# Redesigning a minibinder against L antigen family member 3

The starting design is a 77-residue minibinder that pairs its first strand with a strand of its target, L antigen family member 3 from Flustrina, and lays its first helix against a target helix.

Target sequence: MSMDLTATSKPLLTANVCIPFFTDKDAEIAYNTLRVDKEPPRGGCVKTLSVEGKNLNISYTATDPKKLRVGINSFMDSLTLVIETIQMFGGSIDT

Starting design: MLLKALLEIARIFDGEELQVIFALENGEPITIYISFNSDDDTYKVVIEHGGRIYRFDAPDEEEADEEAEEILEKLLQ

Structure prediction before any mutation:
């Protein structure tokens, strides 16, 4: 893709996180729960979620390492909660 | 800090390897693999940057986070 304009004067920082769930169903549940598209644009960090098989991929892009860390940390609380919920209910619904 | 949440997640997914990639536009990417082994109660962290591998084990999340943060600070300079 020739859209990669590396000659820009402002560096872009990307962080990709890959979470391997036990099943693709669990990854899809997490994706659908977490794909709230309400991130404020003023944060300087863009979050994109995707699912590939059993893997949930989260991509963050920012212009500053501090903003990247802040964006990731603020999402991680929600991610941890969703993962704990799935581990509690996703595999044990035989009641 | 950054890794603390990922370390908590790794403990939940015992034995599975989490992957984090920091892609810097004017630098080499930093790839981090995190796993937890309940047999040893240890976190295994591997950080790759520029063909170099930084590997360590830690007994808890705080030590894993501290050592990883030290490595990352050097790499992000």
């Amino acid at each position: 893709m020739s859209m990669d304009l590396t000659a820009t004067s402002k560096p872009l920082l990307t962080a990709n996180v890959c979470i391997p769930f036990f099943t693709d169903k669990d990854a899809e549940i997490a994706y659908n729960t977490l794909r709230v598209d309400k991130e404020p644009p003023r944060g300087g960090c863009v979050k994109t979620l995707s699912v590939e098989g059993k893997n949930l991929n989260i991509s963050y892009t920012a212009t500053d390492p501090k903003k990247l860390r802040v964006g990731i940390n603020s999402f991680m609380d929600s991610l941890t909660l969703v993962i704990e919920t799935i581990q509690m209910f996703g595999g044990s619904i035989d009641t | 800090m950054l890794l603390k949440a990922l370390l908590e997640i790794a403990r939940i997914f015992d034995g599975e390897e989490l992957q984090v990639i920091f892609a810097l536009e004017n630098g080499e990417p930093i790839t981090i693999y995190i796993s937890f082994n309940s047999d040893d109660d240890t976190y295994k962290v591997v950080i790759e940057h520029g063909g170099r591998i930084y590997r360590f084990d830690a007994p808890d999340e705080e030590e894993a986070d501290e050592e990883a943060e030290e490595i990352l600070e050097k790499l992000l300079q």

Binder residues 19, 21, 23 and 25 form backbone hydrogen bonds with target Cys18, Asn16, Thr14 and Leu12. Alongside them, nonpolar binder side chains cover a surface that includes target Val17, Met76 and Ile83. Every structure here, and every gain, loss or lack of effect, is computed rather than measured.

Each mutant is made from the parent, the best design so far. Residues belong to the binder unless labelled as the target's.

## p.Glu16Tyr + p.Ile21Ser

Loop residue Glu16 grazes target Pro20, and Ile21 pairs with target Asn16. Relative to the parent, these replacements are predicted to be neutral for binding, and neither is kept. Tyr16 rests on target Pro20 and Phe22 without evident benefit. Ser21 preserves the pairing, which uses only backbone atoms.

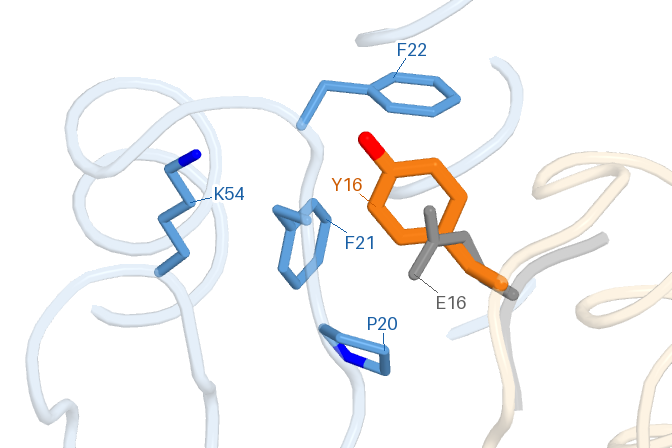
p.Glu16Tyr near target Pro20, Phe21 and Phe22, with the old side chain gray, the new one orange and target residues blue. Each close-up shows one of several predicted models, with close polar atoms joined by dashes; the discussion ignores those that don't recur across predictions.

## p.Phe22Ile + p.Ala23Lys

On the strand, Phe22 contacts target Ala15 and Leu68, while Ala23 pairs with target Thr14. With both replaced, the modelled association seems to hold, and the parent stays. The smaller Ile22 loses target Leu68, suggesting that contact is dispensable, and Lys23 maintains the pairing.

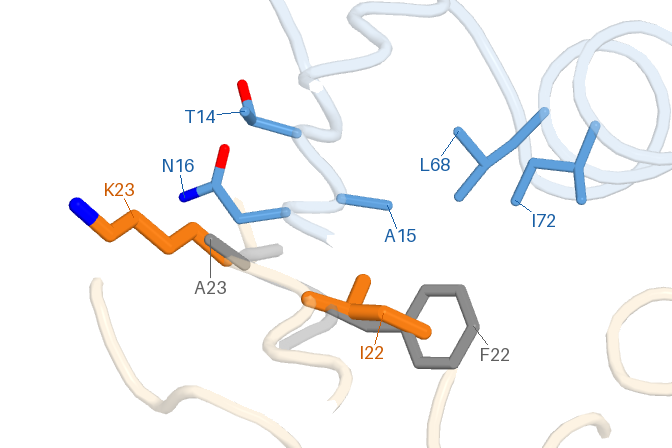
p.Phe22Ile + p.Ala23Lys near target Thr14, Ala15 and Leu68.

## p.Met1Phe + p.Ile21Thr

Met1 brushes target Asn73, and Ile21 bonds to the backbone of target Asn16. The replacements keep predicted affinity at the parent's level and are dropped. Phe1 only skims target Arg69 and Asn73, while Thr21, like serine, leaves the backbone bond intact.

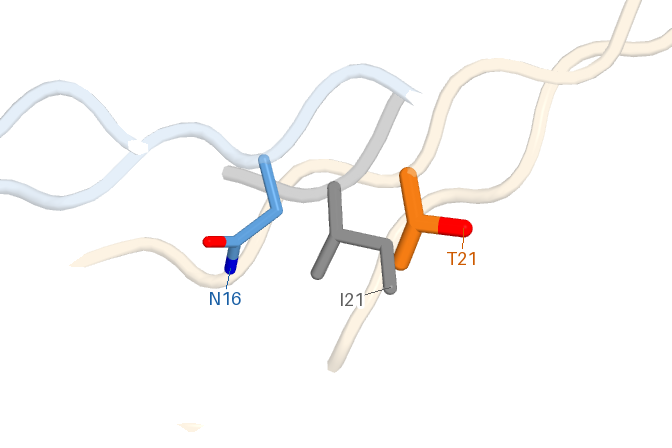
p.Ile21Thr beside target Asn16.

## p.Gln19Ile + p.Glu69Met

Gln19 pairs with target Cys18, whereas Glu69, in the second helix, has no lasting target contact. This mutant leaves the computed hold on the target as it was, so the parent stands. Ile19 still pairs, and small contact gains in the loop may offset Ile12 losing target Glu84.

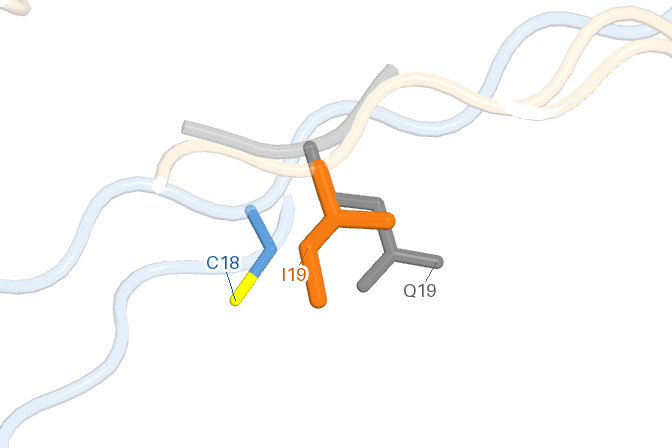
p.Gln19Ile beside target Cys18.

## p.Leu18Phe + p.Leu24Asp

At opposite ends of the strand, Leu18 lies against target Ile19 and Pro20, and Leu24 against target Leu13. The replacements are predicted to be detrimental to binding and are discarded. No reliable bound structure emerges, so crowding at 18 and a charge beside target Leu13 are only possible causes.

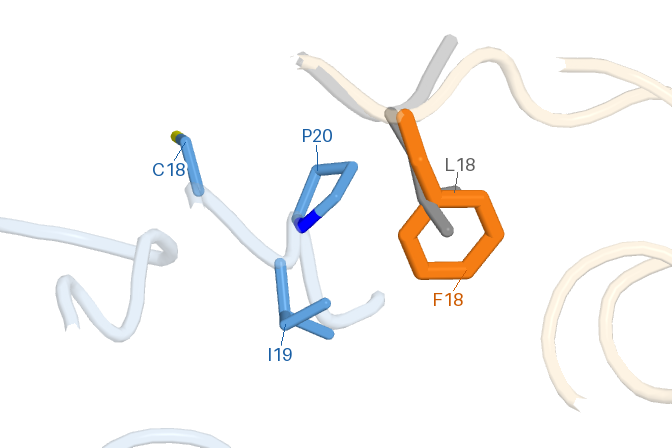
p.Leu18Phe near target Cys18, Ile19 and Pro20.

## p.Leu6Gln + p.Glu69Leu

Leu6, in the first helix, contacts target Met76, while Glu69 has no steady target partner. With these replacements, the modelled association seems to deteriorate, and the parent is retained. The mutant cannot be placed with confidence, so contacts do not explain the loss.

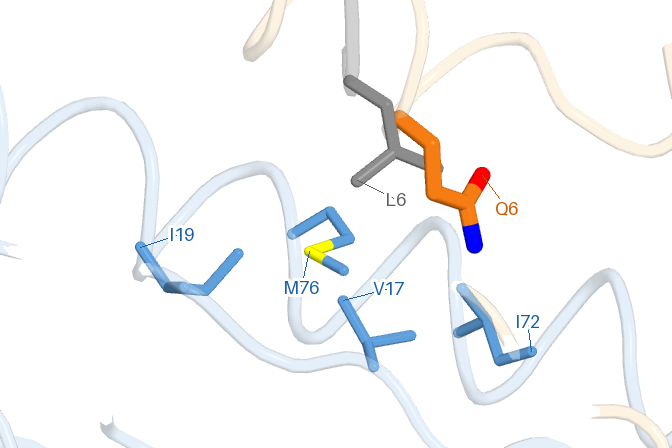
p.Leu6Gln near target Val17, Ile72 and Met76.

## p.Phe13Leu + p.Glu25Pro

Loop residue Phe13 sits among target Ile19, Pro20, Phe21, Ile83 and Gln87. Glu25 touches target Pro11 and hydrogen-bonds to target Leu12. Against the parent, the pair raises predicted affinity and is carried forward.

Leu13 contacts target Phe22 and Ile83. Pro25, lacking a backbone NH, gives up the hydrogen bonding but rests on target Pro11 and Leu13, taking over the latter from binder Leu24. Either change in nonpolar packing could account for the gain.

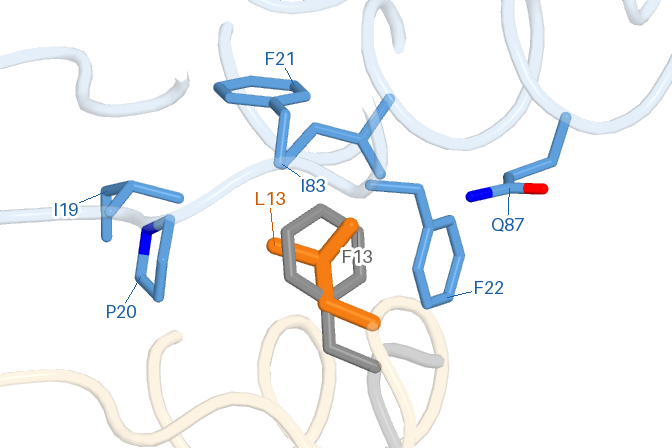
p.Phe13Leu near target Pro20, Phe21, Phe22 and Ile83.

## p.Glu17Lys + p.Gln19Arg

Glu17 just reaches target Pro20, and Gln19 pairs with target Cys18. The replacements leave the computed hold unchanged and are not adopted. Arg19 adds packing against target Cys18, and Lys17 remains peripheral. Neither forms a salt bridge to the target, perhaps explaining why the charges matter little.

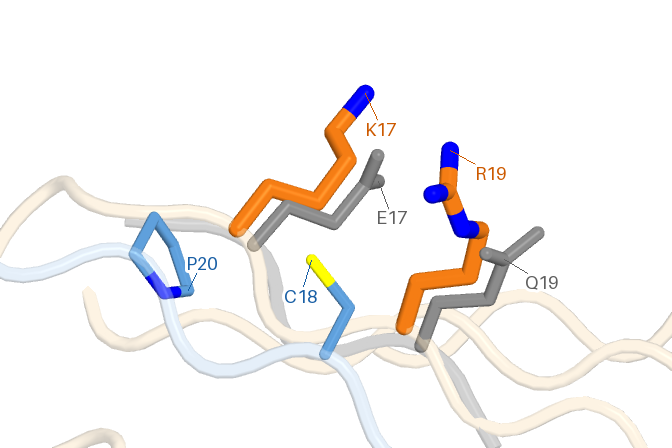
p.Glu17Lys + p.Gln19Arg beside target Cys18 and Pro20.

## p.Glu16Leu + p.Val20Phe

In this parent, Glu16 lies on target Pro20 and Phe22, and strand residue Val20 on target Val17. The replacements are predicted to be highly beneficial for binding, and the mutant becomes the parent.

Leu16 spans target Pro20, Phe21 and Phe22, while Phe20 covers target Ala15 and Val17. Neighbouring contacts shift, with Leu6 leaving target Met76. Removing a carboxylate from a nonpolar patch and filling more space beside the strand may both help, but their contributions cannot be separated.

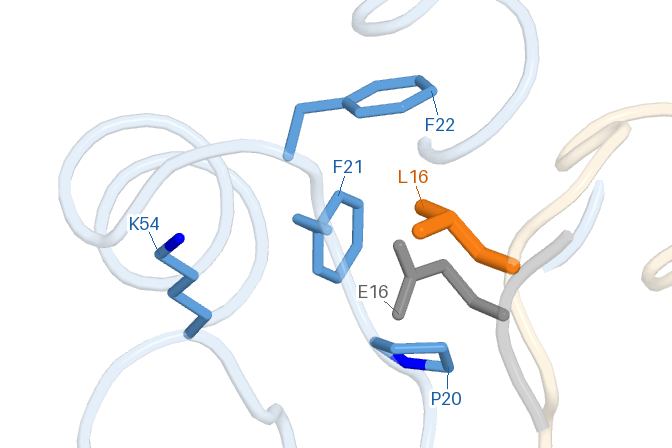
p.Glu16Leu near target Pro20, Phe21 and Phe22.

## p.Leu13Met + p.Leu18Tyr

Leu13 now contacts target Pro20 and Ile83, while Leu18 skims target Cys18, Ile19 and Pro20. With these replacements, the modelled association seems to deteriorate sharply, and both are discarded. Each new side chain packs against target Ile19 and Pro20, but Leu2 loses target Met76 and Ile12 loses target Gln87. The longer residues may be displacing the binder's helix.

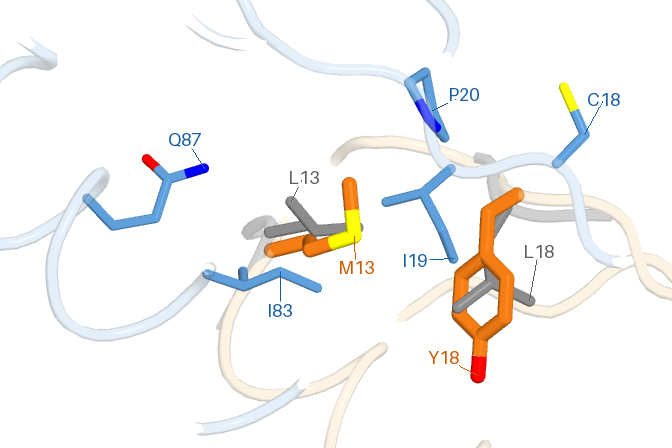
p.Leu13Met + p.Leu18Tyr near target Ile19, Pro20 and Ile83.

## p.Met1Tyr + p.Leu2Ile + p.Ile9Ser + p.Leu24Val

Met1 and Leu24 graze target Asn73 and Leu13, respectively. Leu2 contacts target Ile72 and Met76, and helix residue Ile9 sits against target Leu79, Thr80 and Ile83. Together, the replacements lower predicted affinity, so the parent stays.

Tyr1 remains marginal, Ile2 loses target Met76, and Val24 takes target Leu13 from binder Pro25. Small, polar Ser9 hardly reaches the target helix, a plausible but unproven cause.

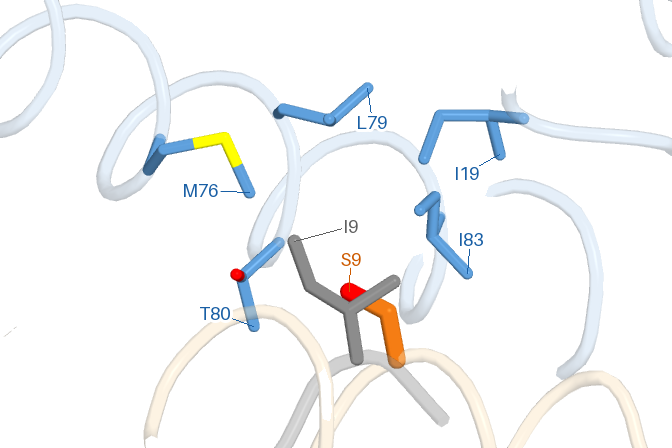
p.Ile9Ser near target Leu79, Thr80 and Ile83.

## p.Ile9Ser + p.Leu13Tyr

Ile9 and Leu13 both bear on target Ile83. Replacing them leaves the computed hold far looser than the parent's, and the mutant is set aside. Its bound position is uncertain, but serine may leave a gap while tyrosine brings bulk and a hydroxyl into a nonpolar site.

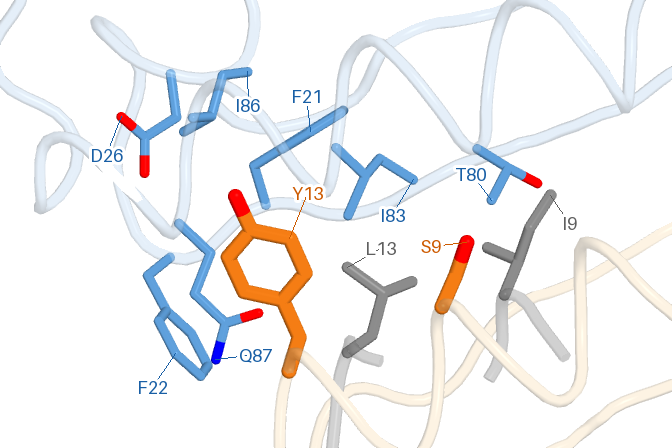
p.Ile9Ser + p.Leu13Tyr near target Phe21, Phe22, Thr80 and Ile83.

## p.Ile12Leu + p.Glu17Lys

Ile12 ends the first helix against target Ile83, Glu84 and Gln87, and Glu17 brushes target Pro20. The pair is expected to be neutral for binding and is not kept. Leu12 covers much the same surface and adds a hydrogen bond from its backbone to target Gln87, possibly offset by Leu2 losing target Met76.

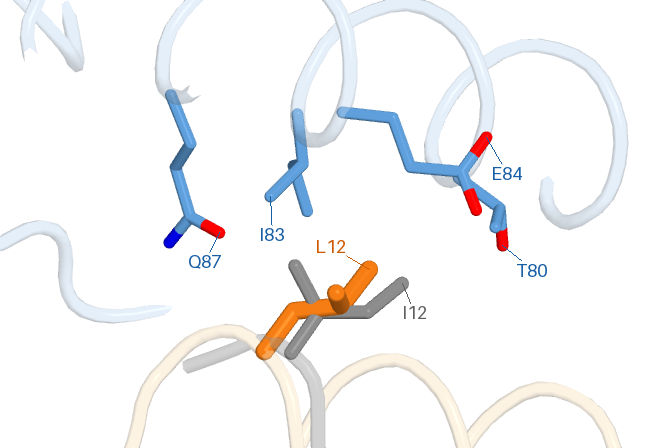
p.Ile12Leu near target Ile83, Glu84 and Gln87.

## p.Glu8Tyr + p.Leu13Trp

Helix residue Glu8 lies near the like charge of target Glu84, and Leu13 contacts target Pro20 and Ile83. With these replacements, the modelled association seems to weaken greatly, and the parent stands. No dependable structure is available, but tryptophan's bulk may outweigh any relief of charge repulsion.

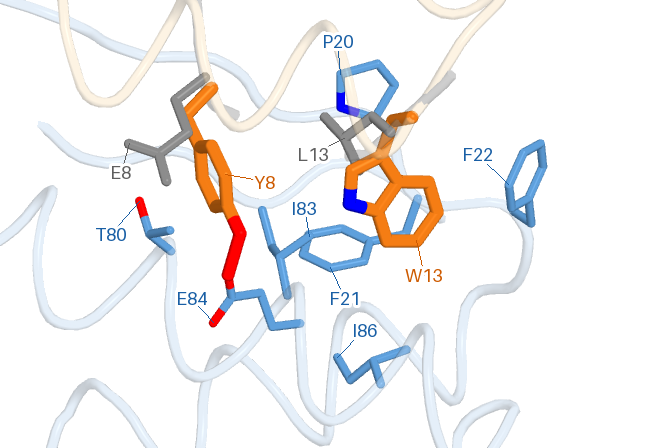
p.Glu8Tyr + p.Leu13Trp near target Pro20, Ile83 and Glu84.

## p.Leu6Ser + p.Ile12Leu

Leu6 now only grazes target Val17, while Ile12 contacts target Ile83, Glu84 and Gln87. The replacements raise predicted affinity above the parent's, and both are carried forward.

Leu12 again bonds to target Gln87. Ser6 makes little contact, but Ile9 and Phe20 now reach target Met76. Because Leu12 is neutral alongside Lys17, serine probably contributes, perhaps by making room. The longer glutamine, tried in an earlier parent, would free less space.

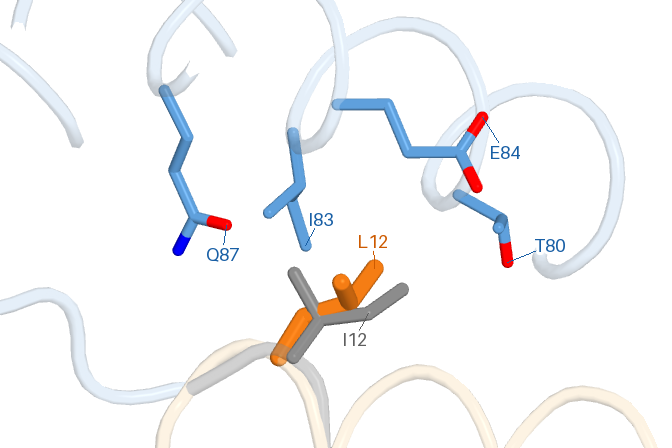
p.Ile12Leu near target Thr80, Ile83, Glu84 and Gln87.

## p.Ala5His + p.Ile21Trp

Helix residue Ala5 touches target Met76, and Ile21 pairs with target Asn16. This mutant leaves the computed hold looser and is discarded. Yet His5 adds contact with target Asn73 and a hydrogen bond to target Asp77, and Trp21 lies against target Asn16 with the pairing intact. These contacts do not explain the decline.

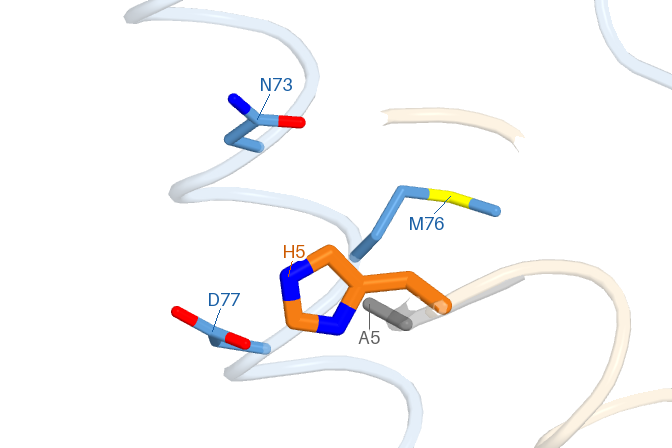
p.Ala5His near target Asn73, Met76 and Asp77.

## p.Ala5Arg + p.Ile9Val + p.Ile21Glu + p.Ala23Gly

Ala5 touches target Met76, and Ile9 contacts target Met76, Leu79, Thr80 and Ile83. Ile21 and Ala23 pair with target Asn16 and Thr14. Relative to the parent, the replacements are predicted to benefit binding, and all are kept.

Arg5 lies along target Asn73 and Met76 and forms a salt bridge with target Asp77. Val9 retains target Met76 and Leu79, Leu12 picks up target Thr80, and Glu21 and Gly23 preserve the pairing. The salt bridge is a reasonable explanation, although no mutant isolates it.

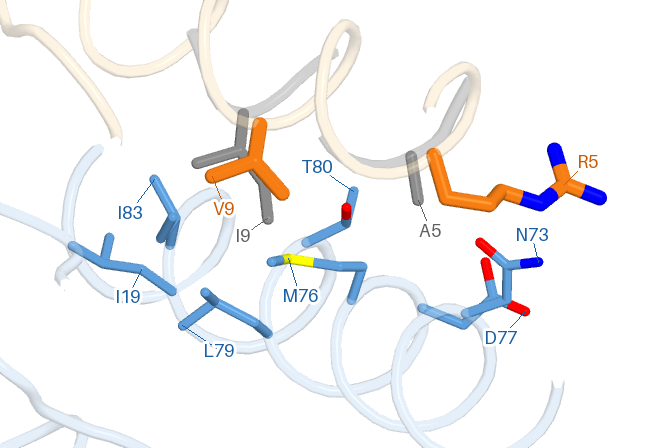
p.Ala5Arg + p.Ile9Val near target Asn73, Met76, Asp77 and Leu79.

## The resulting design

This last mutant is the best overall, with a confidently modelled interface and far better predicted binding than the starting design.

Final sequence: MLLKRSLEVARLLDGLELQFEFGLPNGEPITIYISFNSDDDTYKVVIEHGGRIYRFDAPDEEEADEEAEEILEKLLQ

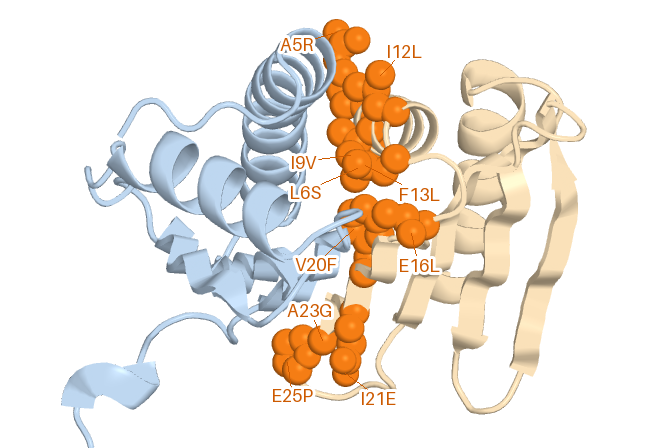
The final complex, with the target pale blue, the binder pale orange and side chains that differ from the start as orange spheres.

The predictions favor a binder strand that pairs with target Cys18, Asn16 and Thr14 through positions 19, 21 and 23, where varied side chains are tolerated. Around it, they favor nonpolar packing: Leu16 on target Pro20, Phe21 and Phe22; Leu18 on target Ile19 and Pro20; Phe20 on target Val17 and Met76; and Pro25 on target Pro11 and Leu13.

Along the helix and the loop after it, they favor arginine at 5 opposite target Asp77, a small residue at 6, and branched aliphatic residues at 9, 12 and 13 to cover target Met76, Leu79 and Ile83.

They disfavor serine at 9; methionine, tyrosine or tryptophan at 13; and aromatic rings at 18. His5, Gln6, Trp21 and Asp24 each appear in just one poorer mutant and are less certain warnings. Because every replacement comes with at least one other, all these preferences are inferred from combinations.